The target is a glycosyltransferase family 2 protein from Gammaproteobacteria.

Target sequence: MIFIVVLNWRGADDTIGCVRSLLELQGPDFQIVVCDNGSGDGSYERIRDWLITQRDRHDYLRRHPLRELSRVQAERHSHGSEPGFYLVQTGENLGYAGGNNVGIRLALAYPNTEYVWLLNNDTEVDVDSLQQLIRRCSIRPDIGICGSKLVYHHDRSKIQGLGGLFNPWIATSLHYKINESSAVTYPDDQVDQRIDYVIGASLFIRARLLRDLGLLEERYFLYFEEIDLAYRARGRYSIGIATSSIVYHKEGASTQVGTGELADFYVLRNRLLFTWLNDPKYIITVWLGLFVALFNRLRRGQFRKAANVLRIILGSRCLND

Starting binder sequence: LKEIIVYIIILFAAINNDEDAAEAALEFLEDTGILTPAEVEEYKEIYKQLKNDDDDDDDDSSS

Backbone model:
């Protein structure tokens, strides 16, 4: 059994576009879980109402009845229930990991779940995107986390990334093959050897990995959750790519906490949190690197962001400390 | 030990926004055989990522 988890926060139009592409997927059957992360903007109701209007227009929706759950109902969900199309209200913004983990726990309540596919709500998939992920993982049973080829939604001639390159000295990352032509073919095994993690916009995970190693780390709130999972997988599972699985991503279309100051805080604070949890021998180099982030913001006149970096350097873990 | 010392040199160059100092130091260390060409490229990449942390938004690709 395969579950696809899509997290929504104030992005109903993006989520509807994502789900619309999922209704056209070829290959084996799958279950969809849409989690609304306490959007508070009518997103839940818009997504629900759209699903109701589409029920008679899509055979997938006829075969997978809409099931609305609260967070508590999703957490109490038993594998004796018939699976359907799940729409879950979490009730608050739990962050990327917290919101996705509600859907993951629901999926793992079914003991025959083999894979969980985490998709950002601002993506669209090709009709064979799921088949190619399954094929890759079938050929390589050691792969525990598999990514898709990310292509810019608004410029489909360009790769957004094939995976991530992570530098533990400063806890920063780059997208492998960013902005290269999407027509160029890269062998899957060659990409696997270069990447350190799967980019979180399309994260295809063996259910066994999640049962063995635990779910996404919720302390991050935003950013680093996919990198953390990849680090925890090392030595037990491989990380891989299915370059024939294409996913179109609207980079910058939405974030779990919006853009600007709050996003800047978490991306910098989580360098220390990640390093402490996963690779503490780099804690000093990562901490020292934050002084560069501080001075960069001071040079640009970004004094509120600079004050936040200084708070992080001094040990703050929350924006409102 | 040498990795930490070179990193500190790169940090000070990045703090001072002095790419020429970073390149000169790395070229010197390559010419003396202390760093390999591959290591020089790694430290150049570290400098670039330290500088571009505030110019690019690639860190949110998982959003």
């Amino acid at each position: 059994m395969i579950f696809i988890v899509v997290l929504n926060w104030r992005g109903a139009d993006d989520t509807i576009g994502c789900v619309r592409s999922l209704l056209e997927l070829q290959g084996p059957d799958f279950q969809i879980v849409v989690c609304d992360n306490g959007s508070g903007d009518g997103s839940y109701e818009r997504i629900r109402d759209w699903l109701i209007t589409q029920r008679d227009r899509h055979d997938y929706l006829r075969r997978h009845p809409l099931r609305e759950l609260s967070r508590v109902q999703a957490e109490r969900h038993s594998h004796g229930s018939e699976p359907g199309f799940y729409l879950v209200q979490t009730g608050e913004n739990l962050g990327y990991a917290g919101g996705n983990n509600v859907g993951i726990r629901l999926a793992l309540a079914y003991p025959n779940t083999e894979y969980v596919w985490l998709l950002n709500n601002d993506t669209e998939v090709d009709v064979d995107s799921l088949q190619q992920l399954i094929r890759r993982c079938s050929i390589r049973p050691d792969i525990g986390i598999c990514g898709s080829k990310l292509v810019y939604h608004h410029d489909r001639s360009k790769i957004q990334g094939l995976g991530g390159l992570f530098n533990p000295w400063i806890a920063t990352s780059l997208h492998y093959k960013i902005n290269e032509s999407s027509a160029v073919t890269y062998p899957d095994d060659q990409v696997d050897q270069r990447i350190d993690y799967v980019i979180g916009a399309s994260l295809f995970i063996r259910a066994r990995l999640l049962r063995d190693l635990g779910l996404l780390e919720e302390r991050y709130f935003l950013y680093f959750e996919e990198i953390d999972l990849a680090y925890r997988a090392r030595g037990r599972y491989s990380i891989g790519i299915a370059t024939s699985s294409i996913v179109y991503h609207k980079e910058g279309a939405s974030t779990q906490v919006g853009t600007g100051e709050l996003a800047d805080f978490y991306v910098l604070r989580n360098r220390l949190l990640f390093t402490w949890l996963n690779d503490p021998k780099y804690i000093i180099t990562v901490w020292l690197g934050l002084f560069v982030a501080l001075f960069n913001r001071l040079r640009r006149g970004q004094f509120r962001k600079a004050a936040n970096v200084l708070r992080i350097i001094l040990g703050s873990r929350c924006l409102n400390d | 030990l040498k990795e930490i010392i070179v990193y500190i040199i790169i940090l000070f160059a990045a703090i001072n926004n002095d790419e020429d100092a970073a390149e000169a130091a790395l070229e010197f260390l390559e010419d003396t055989g202390i760093l390999t060409p591959a290591e020089v490229e790694e430290y150049k990449e570290i400098y670039k990522q330290l500088k571009n942390d505030d110019d690019d938004d690639d860190d949110d690709s998982s959003s």

Every structure and outcome here is a computer prediction, and none is measured in a laboratory.

The first design changes the binder's acidic tail, D to Q at position 59 and S to D at position 61. D59 grazes target Y223, while S61 has no stable partner. Predicted affinity is about unchanged. The pose shifts, but neither new residue finds a lasting contact, and the starting binder remains the parent sequence.

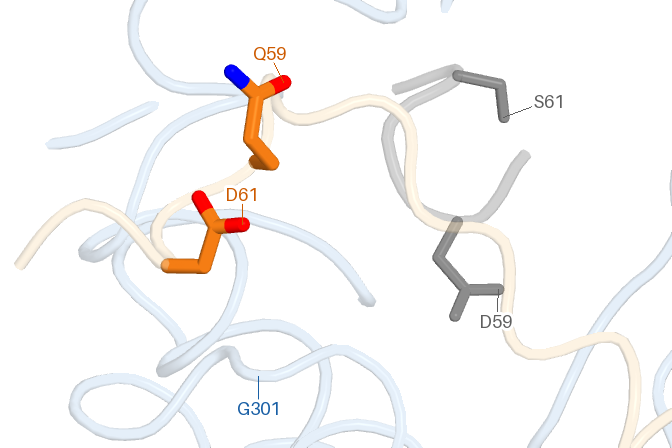
D to Q at 59 and S to D at 61 near target G301, with old side chains gray, new ones orange and target residues blue. Only one of the repeated predictions is pictured each time, with dashes for its possible hydrogen bonds; the text follows the consensus of the predictions, so the two can differ.

The next design mutates A to L at position 14, in helix 1, and D to N at position 55, in the tail. A14 rests on target V292 and makes a backbone hydrogen bond to R299, while D55 brushes target R300. The pair is predicted to make the binder less potent. No reliable pose emerges, and both mutations are dropped. Leucine may crowd V292, though the lost charge could also matter.

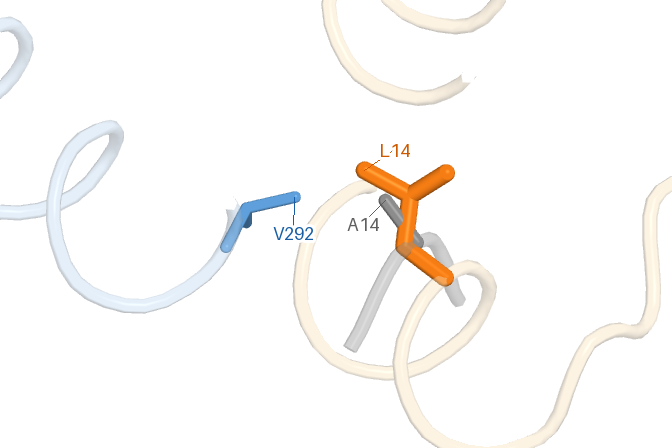
A to L at 14, beside target V292.

Next come Y to F at position 7 and D to T at position 58. Y7, in helix 1, lies against target W169, I170 and T285 and hydrogen-bonds to the T285 backbone, while D58 has no lasting contact. The target is expected to be bound better, and this becomes the parent sequence. F7 gives up the hydrogen bond, keeps the packing and adds target L288, whereas T58 stays free. This greasy patch may prefer a fully nonpolar ring, though the mutations are not tested separately.

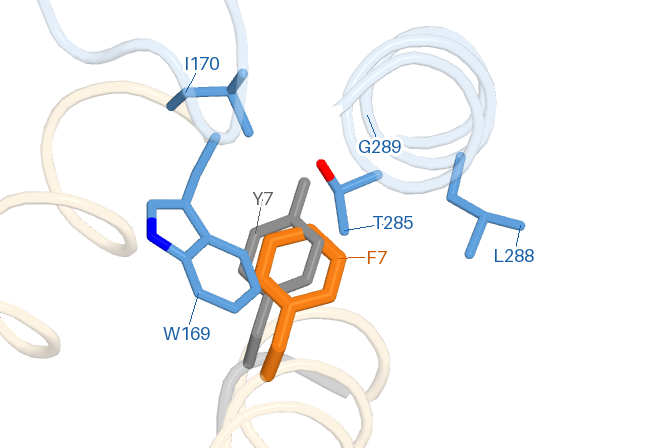
Y to F at 7, among target W169, I170, T285 and L288.

Another design carries Q to E at position 49, in helix 3, and S to R at position 62. Q49 hydrogen-bonds to target T172 and leans on L174, while S62 is unengaged. Predicted binding worsens, no trustworthy pose is found, and the parent sequence stays. Glutamate cannot donate a side-chain hydrogen bond and puts charge beside a leucine, either of which may contribute.

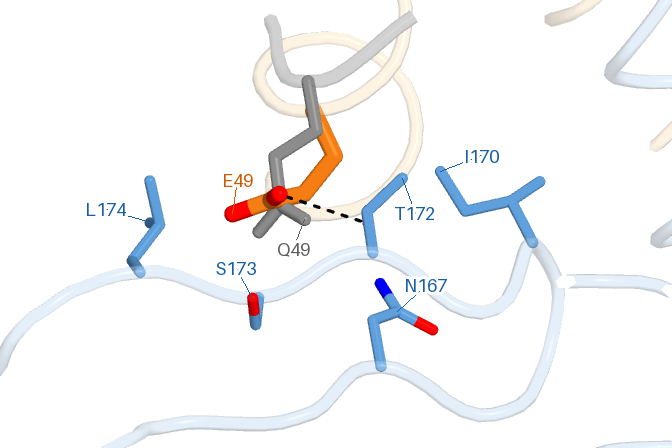
Q to E at 49, near target T172 and L174.

L to Y at position 11 is paired with E to D at position 45. L11, in helix 1, nestles against target L288 and V292, and E45, in helix 3, skims target L174. The computed verdict is strongly unfavorable, with no dependable pose, and the pair is discarded. Tyrosine may be too large and polar here, although aspartate could also weaken helix 3.

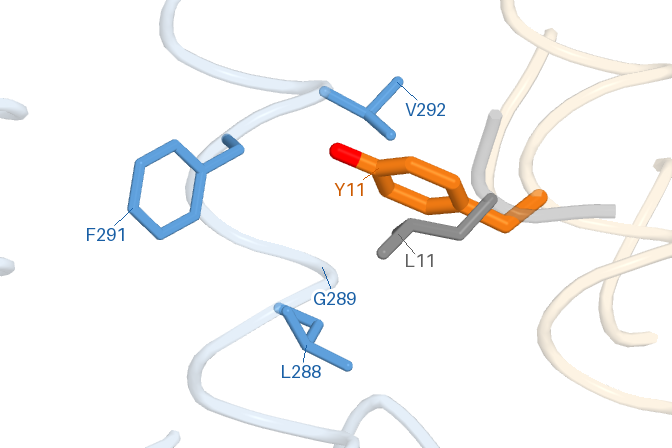
L to Y at 11, near target L288, F291 and V292.

I to V at position 46 shortens a helix 3 side chain that presses on target W169. The model suggests lower affinity and cannot place the binder with confidence, so isoleucine stays. Only a methyl group is removed, which implies that reaching the tryptophan matters, or that valine supports the helix less well.

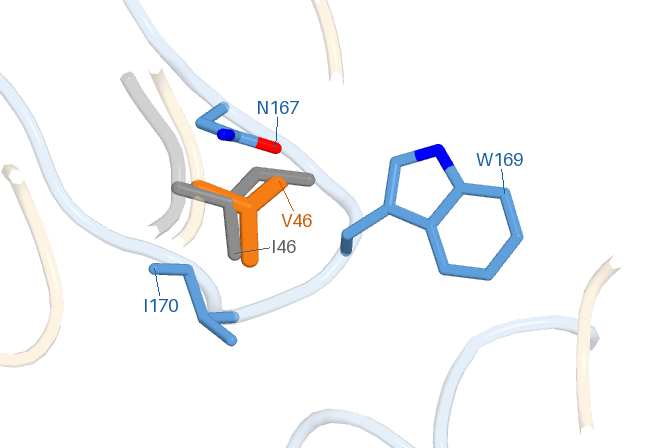
I to V at 46, near target W169 and I170.

E to D at position 45 returns alongside L to D at position 50. E45 grazes target L174, while L50, also in helix 3, contacts target I170 and V292 and hydrogen-bonds to N296 through its backbone. Predicted affinity is greatly reduced, the pose is unresolved, and neither mutation is kept. Burying a carboxylate among nonpolar residues is a plausible cause, but position 45 may share the blame.

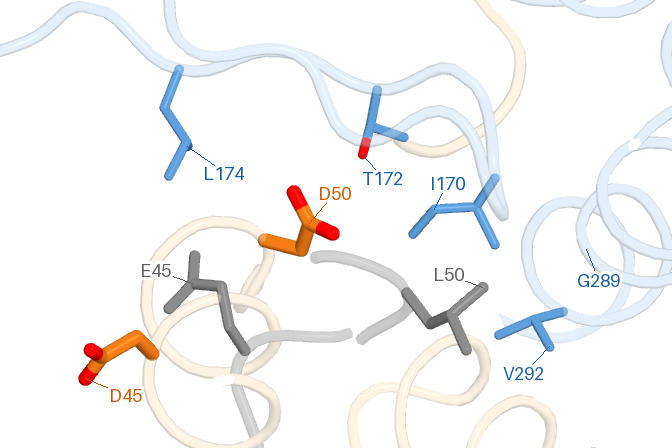
L to D at 50 and E to D at 45, with target I170, L174 and V292.

In the tail, the next mutations are D to E at position 57 and S to L at position 61. D57 hydrogen-bonds to target Q302, and S61 is free. The binder is predicted to be about equally potent, so the parent sequence stands. E57 loses the bond, L61 brushes target H175, and binder D53 gains a backbone hydrogen bond to target R297. These small changes may cancel.

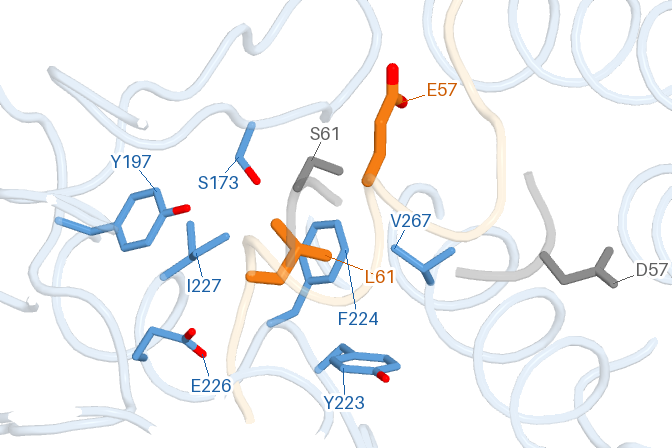
S to L at 61 and D to E at 57, with target S173, Y223 and V267.

I to F at position 4 comes with S to Y at position 61. I4, in helix 1, only just reaches target W169, and S61 has no partner. The target is expected to be bound better, making this the parent sequence. F4 settles on target T285 and Y61 on target Y96. As the pose shifts, binder A14 regains its bond to target R299, and binder I46 leaves W169. Either ring could help by burying more surface.

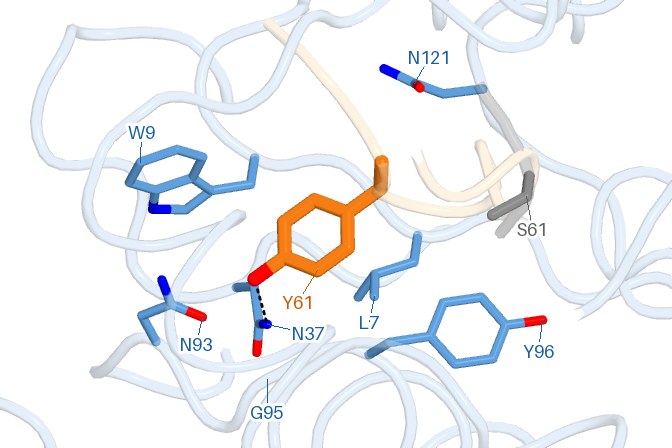
S to Y at 61, near target W9, Y96 and N121.

The following design mutates F to R at position 4 and D to E at position 59. F4 rests on target T285, and D59 lightly touches target N120 and Y223. Modelled binding worsens, and the pair is dropped. Neither new residue holds a contact. Binder I46 and D56 pick up packing, but binder K51 approaches the like-charged target R299. Losing the ring's packing is a likely cost.

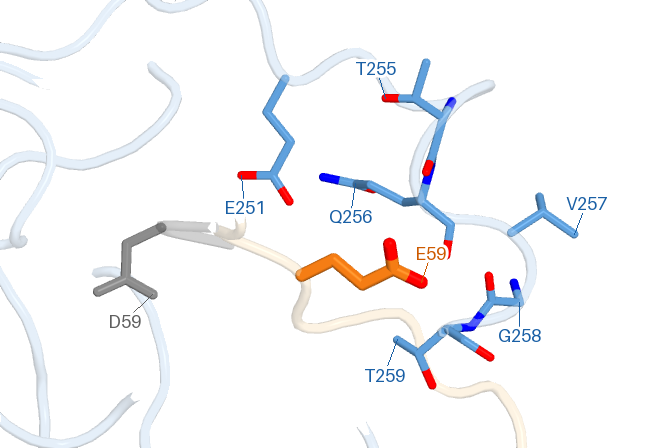
D to E at 59, near target E251, T255 and T259.

K to V at position 51 alters a helix 3 residue whose backbone hydrogen-bonds to target N296. The predicted verdict is favorable, and valine joins the parent sequence. V51 merely grazes N296, so contacts do not explain the gain. Removing a positive charge near the target's R297, R299 and R300 may relieve repulsion.

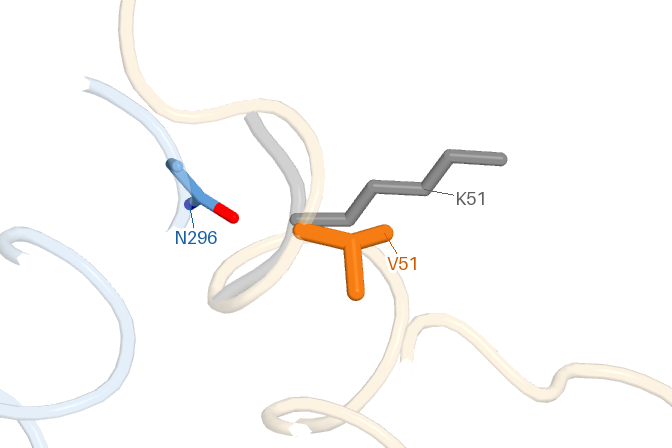
K to V at 51, beside target N296.

Y to F at position 43, in helix 3, is combined with D to E at position 60. Y43 has no stable target contact, and D60 skims target Y223. The model suggests higher affinity, and both mutations are carried forward. F43 meets target W169 and E60 meets target H249. Binder E42 now hydrogen-bonds to W169, I46 returns to it, and F4 reaches target I284. Closer enclosure of the tryptophan may explain the gain, though neither mutation is isolated.

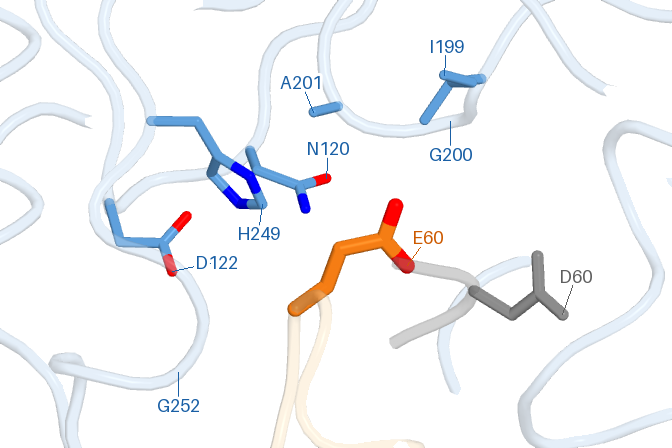
D to E at 60, near target N120, D122 and H249.

Next are E to K at position 45 and V to F at position 51, which lightly touch target L174 and N296, respectively. Predicted affinity falls sharply, and the parent sequence is retained. K45 makes no lasting contact, and F51 still only grazes N296. The binder shifts, gaining contacts with target R299 but losing those of I15 with target V292 and E42 with target W169. Charge reversal or added bulk could be responsible.

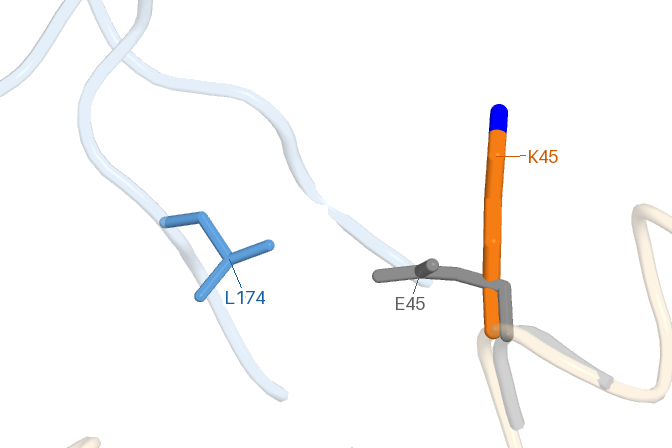
E to K at 45, near target L174.

I to L at position 15 changes a helix 1 residue that lies against target V292 and F295, with a backbone hydrogen bond to R299. Predicted potency is about equal, so isoleucine stays. L15 preserves these contacts and adds target F291, while binder L50 reaches target G289. Either aliphatic shape seems to fit.

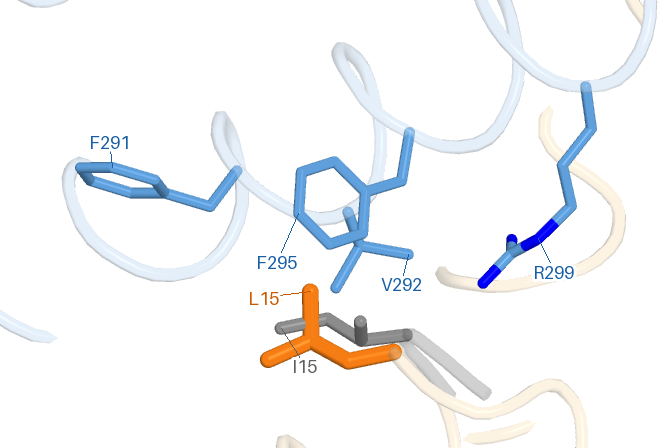
I to L at 15, among target F291, V292, F295 and R299.

S to R at position 63 replaces the binder's terminal residue, which brushes target A253. The target is expected to be bound about as well, and the mutation is not kept. R63 only skims target Y96, N120 and D122, probably too loosely to matter.

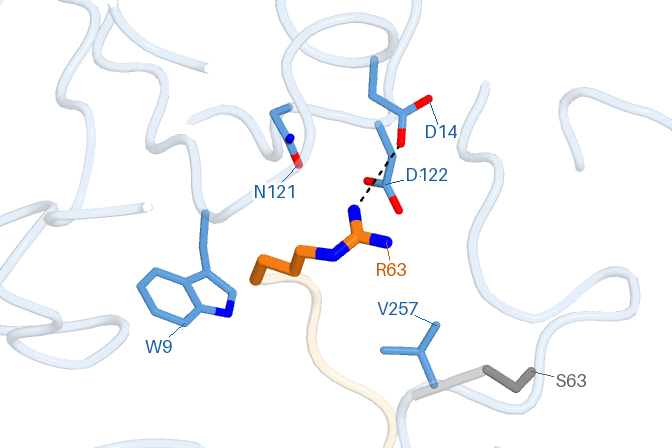
S to R at 63, near target N121, D122 and V257.

D to Y at position 54 accompanies E to D at position 60. D54 grazes target R300, and E60 rests on target H249. Predicted binding holds, leaving the parent sequence in place. Y54 lies against R300, while D60 loses its partner. The changes may offset each other, or both may matter little.

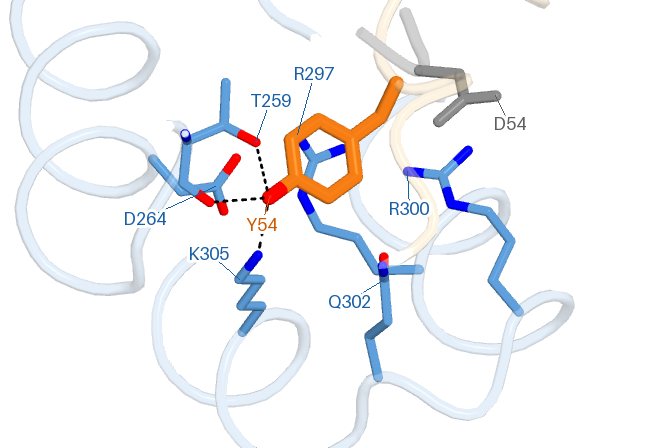
D to Y at 54, near target R297, R300 and Q302.

I to L at position 15 is tried again, with D to K at position 57. I15 contacts target V292, F295 and R299, and D57 brushes target Y223 and V267. The computed verdict is neutral, and neither is adopted. L15 again adds F291, while K57 has no partner, suggesting that charge here is unimportant.

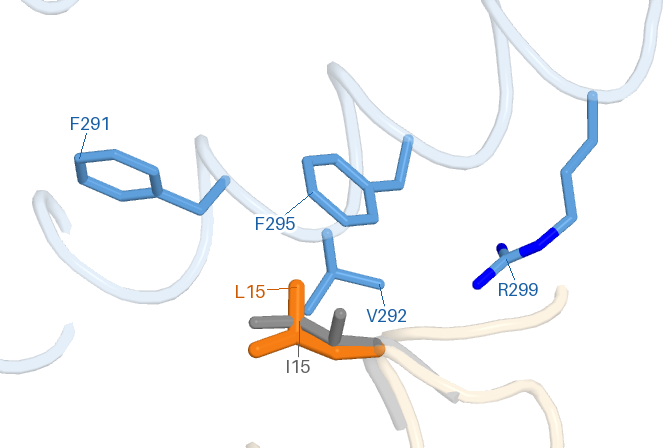
I to L at 15, with target F291, V292, F295 and R299.

The best design carries F4, F7, F43, V51, T58, E60 and Y61. It has a confidently modelled interface and is predicted to bind far better than the starting binder.

Final binder sequence: LKEFIVFIIILFAAINNDEDAAEAALEFLEDTGILTPAEVEEFKEIYKQLVNDDDDDTDEYSS

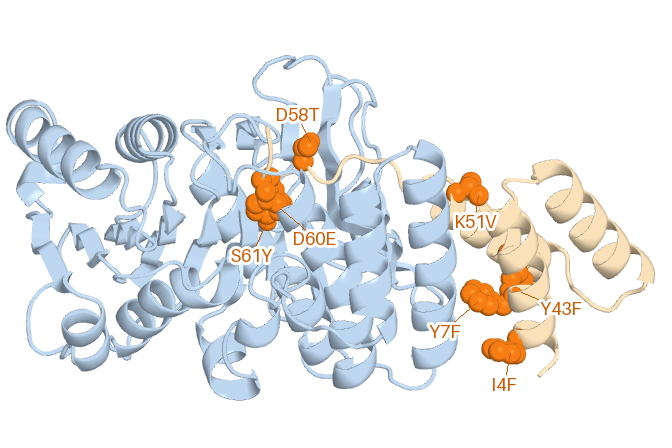
The final complex, with the target pale blue, the binder pale orange and the mutated side chains as orange spheres.

The predictions favor nonpolar coverage of target W169, I170 and the helical face from I284 to F295. On the binder, that means phenylalanine at positions 4, 7 and 43, leucine at 11 and 50, alanine at 14, isoleucine at 46, and isoleucine or leucine at 15. Around this core, the modelled interface uses binder E42 to hydrogen-bond to target W169, Q49 to bond to target T172, and D53 to form salt bridges with target R297 and R300. Valine is preferred to lysine at 51. Most tail mutations change little, although Y61, which finally rests on target L222, may help.

The predictions argue against charge at 4, 49 or 50, more bulk at 11, 14 or 51, a shorter side chain at 46, and replacing E45. Of these warnings, only the one at position 46 rests on a mutation tested alone.